Q: An arginine near the C-terminus of the target, a bacterial type VI secretion protein, offers a binder both a positive charge and a long hydrocarbon stem. The binder here is a 94-residue minibinder.

The target sequence is: MPGMLIQQGAVVMCGHGAPAMPTVPNPSVTLMGMPSCTLAAPWSVAGCPAAAALMPPCVTATWMVGTMRVTSFGQPLLVQSGVSVAIPSGLPLLPVVTQVRVSAM

The starting binder is: PSPAELRDEIYRRVERRYGDRFSREELEDAASEIGPDVDVDEDYVSDEIESGDPSEALSALALNLGSMERALEEGRPVSERNRRAARRLLEALQ

Predicted structure:
Amino acid sequence: MPGMLIQQGAVVMCGHGAPAMPTVPNPSVTLMGMPSCTLAAPWSVAGCPAAAALMPPCVTATWMVGTMRVTSFGQPLLVQSGVSVAIPSGLPLLPVVTQVRVSAM
Amino acid sequence: PSPAELRDEIYRRVERRYGDRFSREELEDAASEIGPDVDVDEDYVSDEIESGDPSEALSALALNLGSMERALEEGRPVSERNRRAARRLLEALQ
């Protein structure tokens, strides 16, 4: 899927509005001075409100689809249009704000 | 040709073809964001050039050129995949 590459520092939220962050950024590639992200590492969600509402929360997330034609260290890069799933909620992560200089497919 | 010669010739041809769409500085700025451990599919950049979308072309060029430039600056070999992509891109820019 084409889309803007996701960098550390992008605003990414879970389906319940809590912030999500990569656990292992890729420092070998930078975007707007921040490390990039690949498919290889899970993300963590901080303070998902679903637990307080007695619903399955977003605790961690994995990306299932990233770039198809570009890799870093053999791994797809993450794109705004990519596919993710949070555990245990099953909801995707929502990239809200990304850098706008470099897109990829 | 060496990776440096490929890079230089690609920049010349891009400026001839896209000089009214984006500047060399815009391409260099985008490319400066890209590290040496990025690989593109062999025909990715040439396909984007042929698609005709200047912003998609700019991004694809930045990925290929930026990775090559960073590898050269660090004294590292440019990957075979990126070299093949650059050769295909140069042919597409004829």

How do they meet?

A: Every structure and binding outcome here comes from computed models of the pair, not from measurement. That arginine, target R101, meets binder D29, A30 and E33. The binder's stretch from D37 to D41 pairs backbone to backbone with target F73, T71 and R69, with acidic binder residues gathered around R69. Binder S59 and L63 rest against target V102. This design is the first reference, and any variant that improves on it takes its place.

Q: Assess whether V38L with Y44F damages binding to the target.

A: It does; predicted binding suffers badly. In the reference, binder V38 touches target V29, while binder Y44 lies against target R69, V70 and M105 and hydrogen-bonds to the M105 backbone. The variant has no reliable placement. Extra bulk at 38 or the missing hydroxyl at 44 could be responsible.

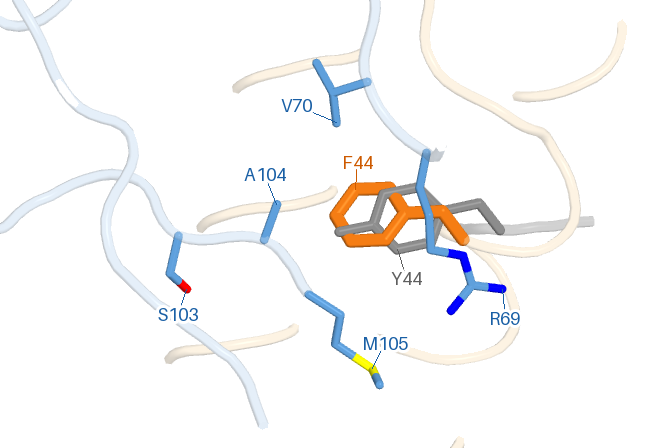
Y44F, with the old side chain in gray, the new one in orange, and target R69, V70 and S103 to M105 in blue. Dashes in these pictures mark polar contacts in a single prediction; some don't hold up in repeat predictions, and the text doesn't count them.

Q: What does P1M do to the strength of the complex?

A: Nothing notable is predicted. Neither proline nor methionine at the binder's N-terminus keeps any lasting contact with the target, and P1 stays.

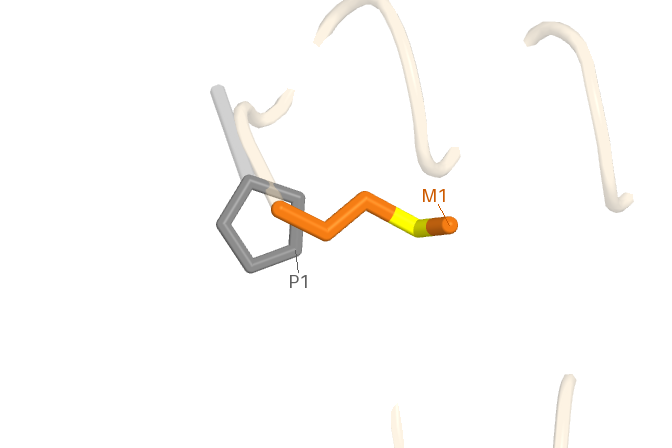
P1M, with no target residue near enough to be drawn.

Q: Suppose A30K and I34E are introduced. What happens to binding?

A: It is expected to weaken sharply. Binder A30 sits against target R101 and binder I34 against target V102, but the variant finds no convincing pose. A lysine beside an arginine and a carboxylate beside a valine are both plausible liabilities.

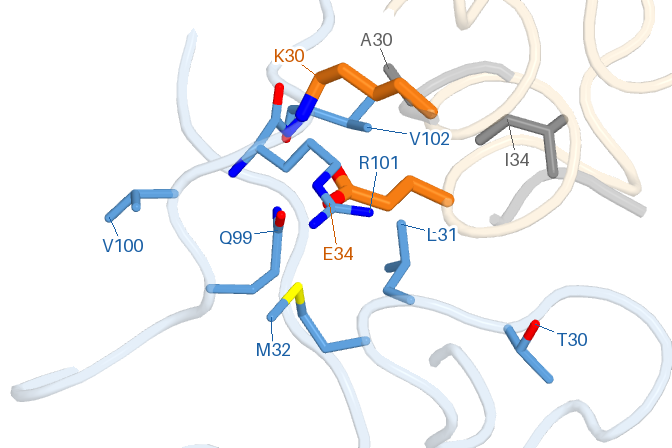
A30K and I34E, laid onto the reference's pose, near target T30 to M32 and Q99 to V102.

Q: Does I34L with V38Y leave affinity intact?

A: No, predicted affinity drops steeply. The original side chains meet target V102 and V29 respectively, and the variant cannot be placed with confidence. Both replacements retain nonpolar surface, so shape may be the trouble: each removes a beta-branched residue, and tyrosine is much larger than valine.

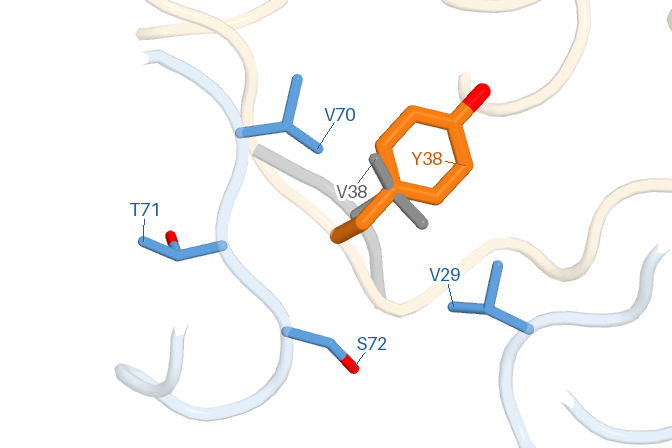
V38Y beside target V29, V70, T71 and S72.

Q: Do V38N and D43Q together damage binding?

A: They do; modelled binding suffers greatly, and no trustworthy pose remains. A polar amide replaces the valine against target V29, and binder position 43 gives up the charge behind its salt bridge with target R69. Either loss could matter.

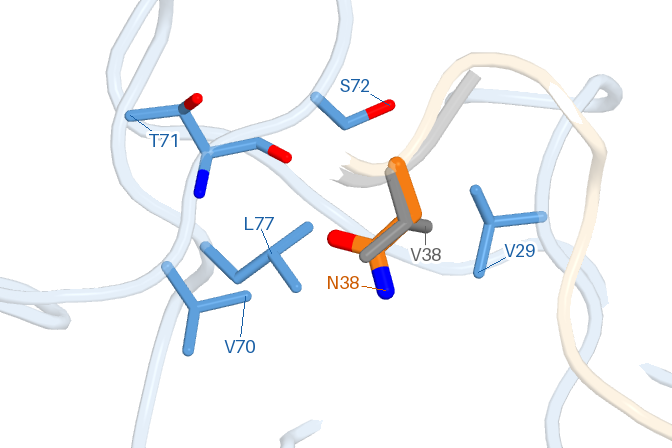
V38N, laid onto the reference's pose, near target V29, V70 to S72 and L77.

Q: What do E33F and R81S do to the strength of the complex?

A: Nothing notable, by prediction. Binder E33 forms a salt bridge with target R101 and hydrogen-bonds to the backbone of target T30 and M32. Phenylalanine instead lies against target L31, M32, Q99 and V102, while binder D29 picks up a bridge to R101, so the gains may offset the losses. Binder R81 only grazes target T71, and serine makes no steady contact. Neither substitution is kept.

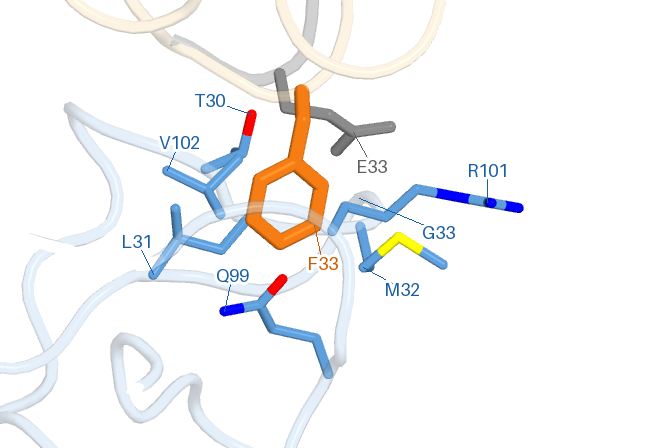
E33F among target T30 to G33, Q99, R101 and V102.

Q: Suppose the binder carries Y44E and E73R. What happens to its binding?

A: It is predicted to improve, and this variant becomes the reference. Binder E44, in helix 3, retains the tyrosine's contacts with target R69, V70 and the M105 backbone, and leans on target A104 instead of M105. An acid may suit the positive surroundings of R69, although it forms no salt bridge there. Elsewhere, binder D29 gains a bridge to target R101 and binder E33 engages target T30 more fully, while binder D41 loses its bridge to R69 and binder D37 a backbone hydrogen bond to target S72. Binder position 73 has no steady target contact either way, but the credit cannot be divided.

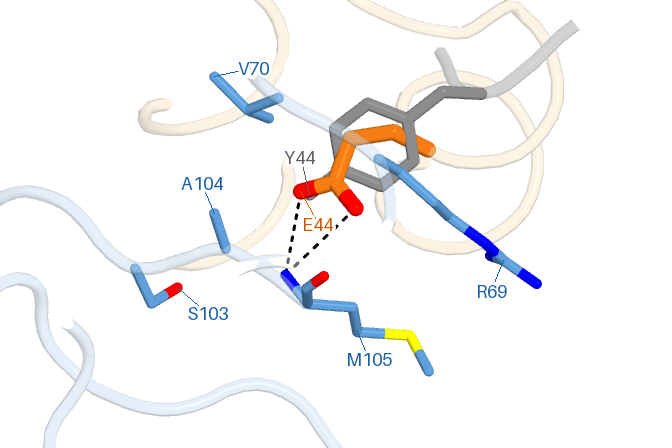
Y44E beside target R69, V70, A104 and M105.

Q: Does E33R leave affinity intact?

A: No, computed affinity falls a long way, and the binder has no dependable pose. The glutamate hydrogen-bonds to target T30 and the backbone of target M32 and G33, and pairs with target R101. Since a variant with uncharged phenylalanine here is tolerated, the likely problem is a positive charge facing R101.

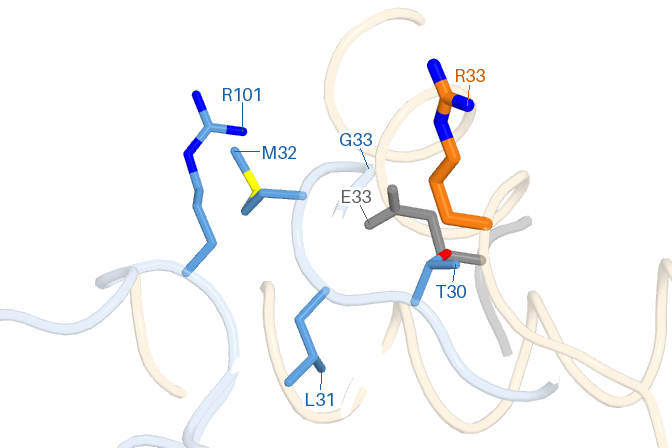
E33R near target T30 to G33 and R101.

Q: Assess whether A30I with E33D damages binding.

A: It does; predicted binding suffers heavily. Binder I30 touches target R101 as alanine does, but binder D33 keeps only a backbone hydrogen bond to target T30. Binder G35 and D37 also lose their backbone pairing with target S28 and F73. Aspartate may be too short to reach target L31 and M32, or isoleucine may crowd the helix out of position.

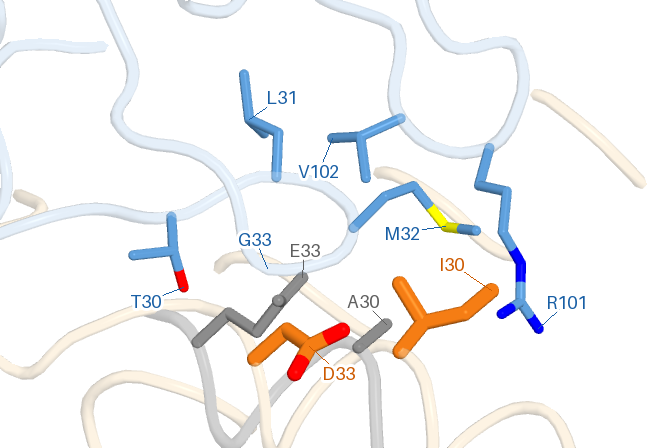
A30I and E33D near target T30 to G33, R101 and V102.

Q: What does L58F do to the strength of the complex?

A: It strengthens the modelled complex, and F58 joins the reference. Leucine, in binder helix 4, only brushes target R101, whereas phenylalanine settles against it. A flat aromatic ring is a good partner for arginine, which probably explains the gain, even though binder L63 loses touch with target V70.

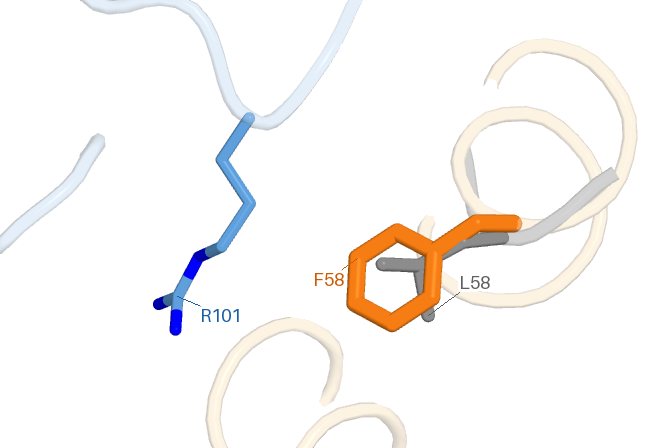
L58F beside target R101.

Q: Suppose S59R is introduced. What happens to binding?

A: It is expected to weaken drastically. Binder S59 fits against target V102 and S103, hydrogen-bonding to the S103 side chain and the backbone of target R101 and S103. With arginine, no credible pose emerges. The space probably suits a small hydroxyl much better than a long cation.

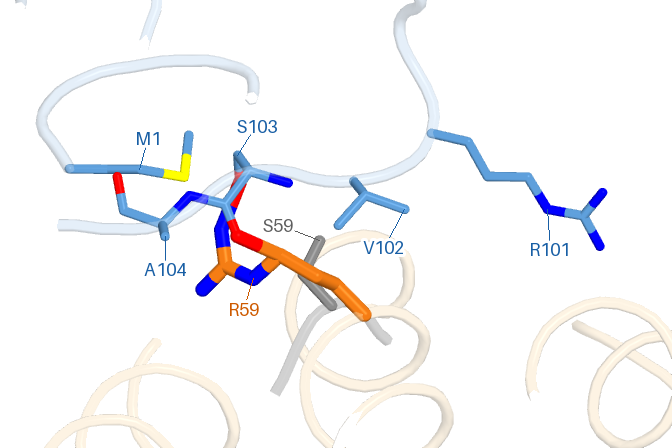
S59R near target M1 and R101 to A104.

Q: Does I34V with F58L leave affinity intact?

A: No, predicted affinity drops severely, and the placement becomes uncertain. F58L removes the ring from target R101, but the previous reference holds a pose with leucine there, which implicates I34V too. Binder I34 now only skims target S28 and V29, so its role may be to shape its own loop.

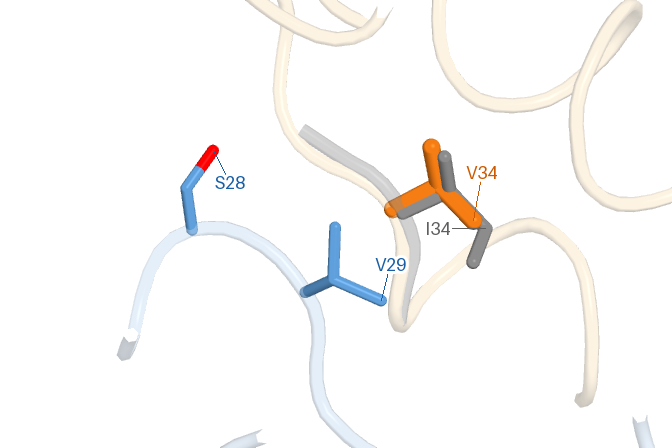
I34V beside target S28 and V29.

Q: Do D29S and L63I damage binding?

A: They do; computed binding suffers. At binder position 29, a salt bridge with target R101 becomes a hydrogen bond, while position 63 touches target V102 with either side chain. The lost charge pairing is the visible difference, though isoleucine's branching could also disturb helix 4.

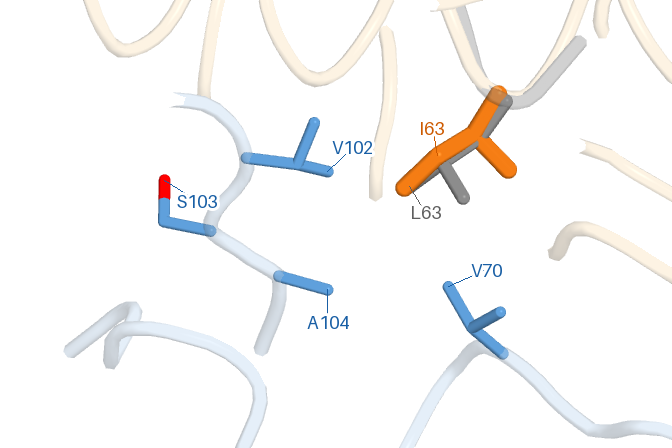
L63I near target V70 and V102 to A104.

Q: What do F58V and R81H do to the strength of the complex?

A: They weaken it greatly in the prediction. Binder V58 no longer reaches target R101, binder D29 loses its bridge to that arginine, and binder E56 parts from target P2. Binder position 81 has no steady contact before or after, making the missing ring the likelier cause.

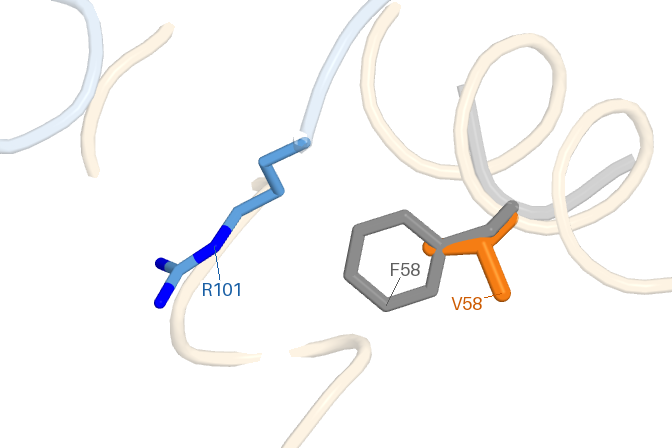
F58V beside target R101.

Q: Suppose the binder takes I34Q alone. What happens?

A: Binding is predicted to be far weaker. Isoleucine lightly touches target S28 and V29, and glutamine does the same while also brushing target T30, so the contacts do not explain the loss. Isoleucine's particular size and shape may support the binder's loop.

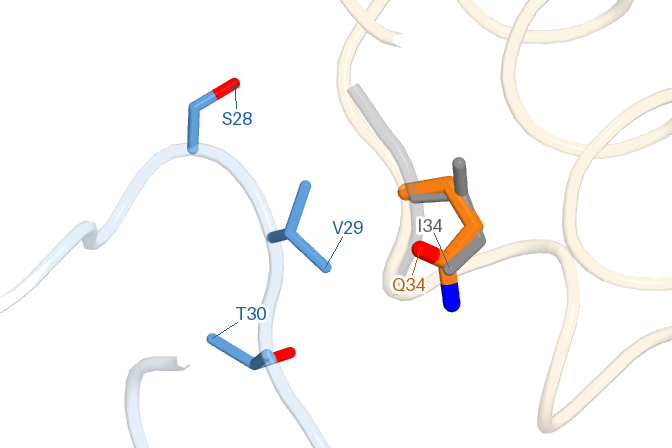
I34Q near target S28, V29 and T30.

Q: Does A30D leave affinity intact?

A: No, modelled affinity drops. Where alanine simply rests against target R101, aspartate forms a salt bridge, but binder D29 and E33 both lose theirs, and binder E48 leaves target P2. The added acid seems to compete with its neighbors for the same arginine.

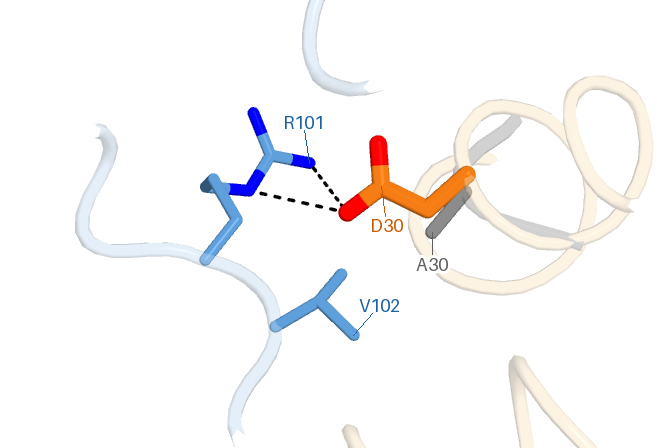
A30D beside target R101 and V102.

Q: Assess whether D41K damages binding.

A: It does; predicted binding suffers severely. Lysine preserves the backbone pairing and contact with target R69, but the surroundings rearrange. Binder E44 and E48 form salt bridges with R69, while E44 leaves target V70 and A104 and binder D43 stops resting on R69. The reversed charge may unsettle a fit that new bridges cannot replace.

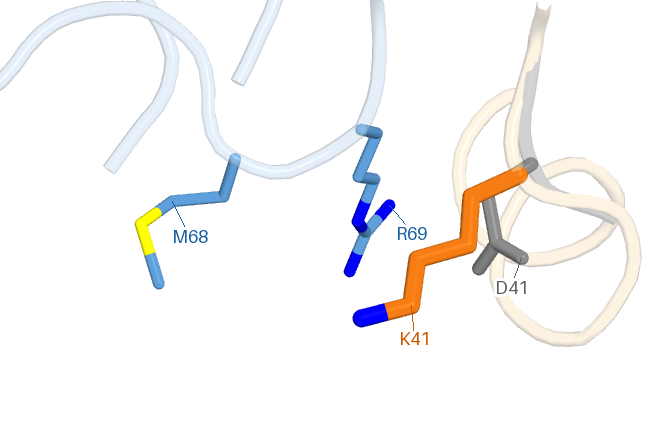
D41K beside target M68 and R69.

Q: What do E56P and F58Y do to the strength of the complex?

A: They are predicted to weaken it a great deal. Binder Y58 still lies against target R101, but binder positions 56 and 48 both lose contact with target P2. Proline may distort helix 4, or the tyrosine hydroxyl may fit poorly; this pair cannot distinguish the two.

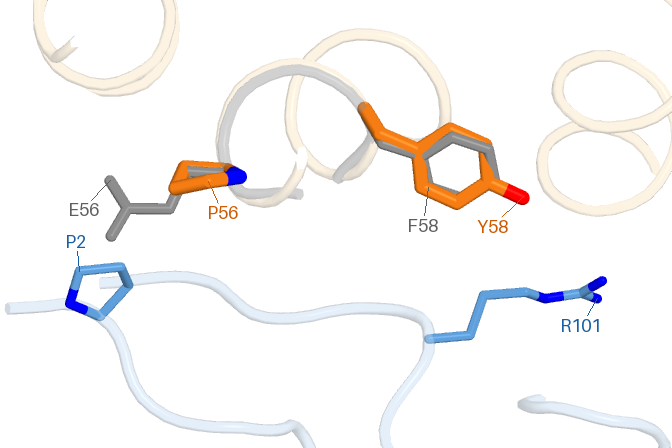
E56P and F58Y near target P2 and R101.

Q: Suppose G35Y is introduced. What happens to binding?

A: It is expected to weaken sharply. Binder G35 makes a backbone hydrogen bond with target S28, whereas tyrosine loses it and merely grazes target S28 and V29. Glycine can adopt backbone angles that other residues resist, and this loop may need them.

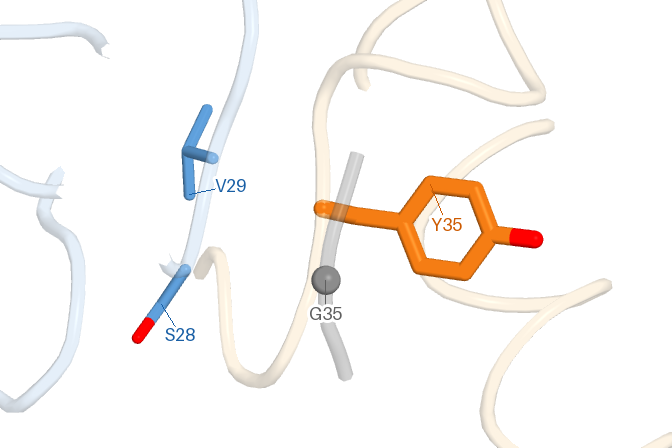
G35Y beside target S28 and V29.

Q: Which design comes out best overall?

A: The one carrying Y44E, L58F and E73R. It is predicted to bind far better than the start, with a confidently modelled interface.

Its sequence is: PSPAELRDEIYRRVERRYGDRFSREELEDAASEIGPDVDVDEDEVSDEIESGDPSEAFSALALNLGSMERALREGRPVSERNRRAARRLLEALQ

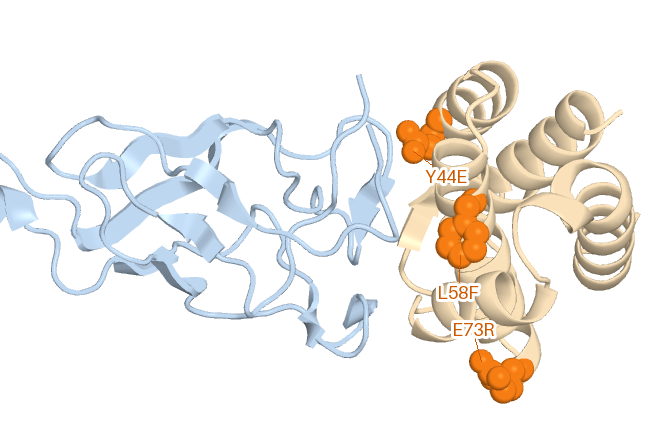
The whole final complex, with the target in pale blue, the binder in pale orange and the side chains that differ from the start as orange spheres.

Q: What does this target want from a binder?

A: The predictions favor surrounding target R101 with a phenylalanine at binder position 58, an acid at 29 and a small alanine at 30. Binder position 33 appears to need enough reach to meet target L31 and M32, which glutamate and phenylalanine both offer. Near target R69, they favor acidic binder residues at 41, 43, 44 and 47, beside backbone pairing from binder 37, 39 and 41. They also favor keeping binder I34 and G35 in the loop and a small hydrogen-bonding S59 against the target's C-terminal stretch. Binder V38 and L63 look worth keeping, though that evidence, like that for 43 and 44, comes from paired substitutions, and the case for 47 rests on its salt bridge alone.

The predictions disfavor positive charge at binder positions 33, 41 and 59, a competing acid at 30, a polar or shorter side chain at 34, and bulk at 35.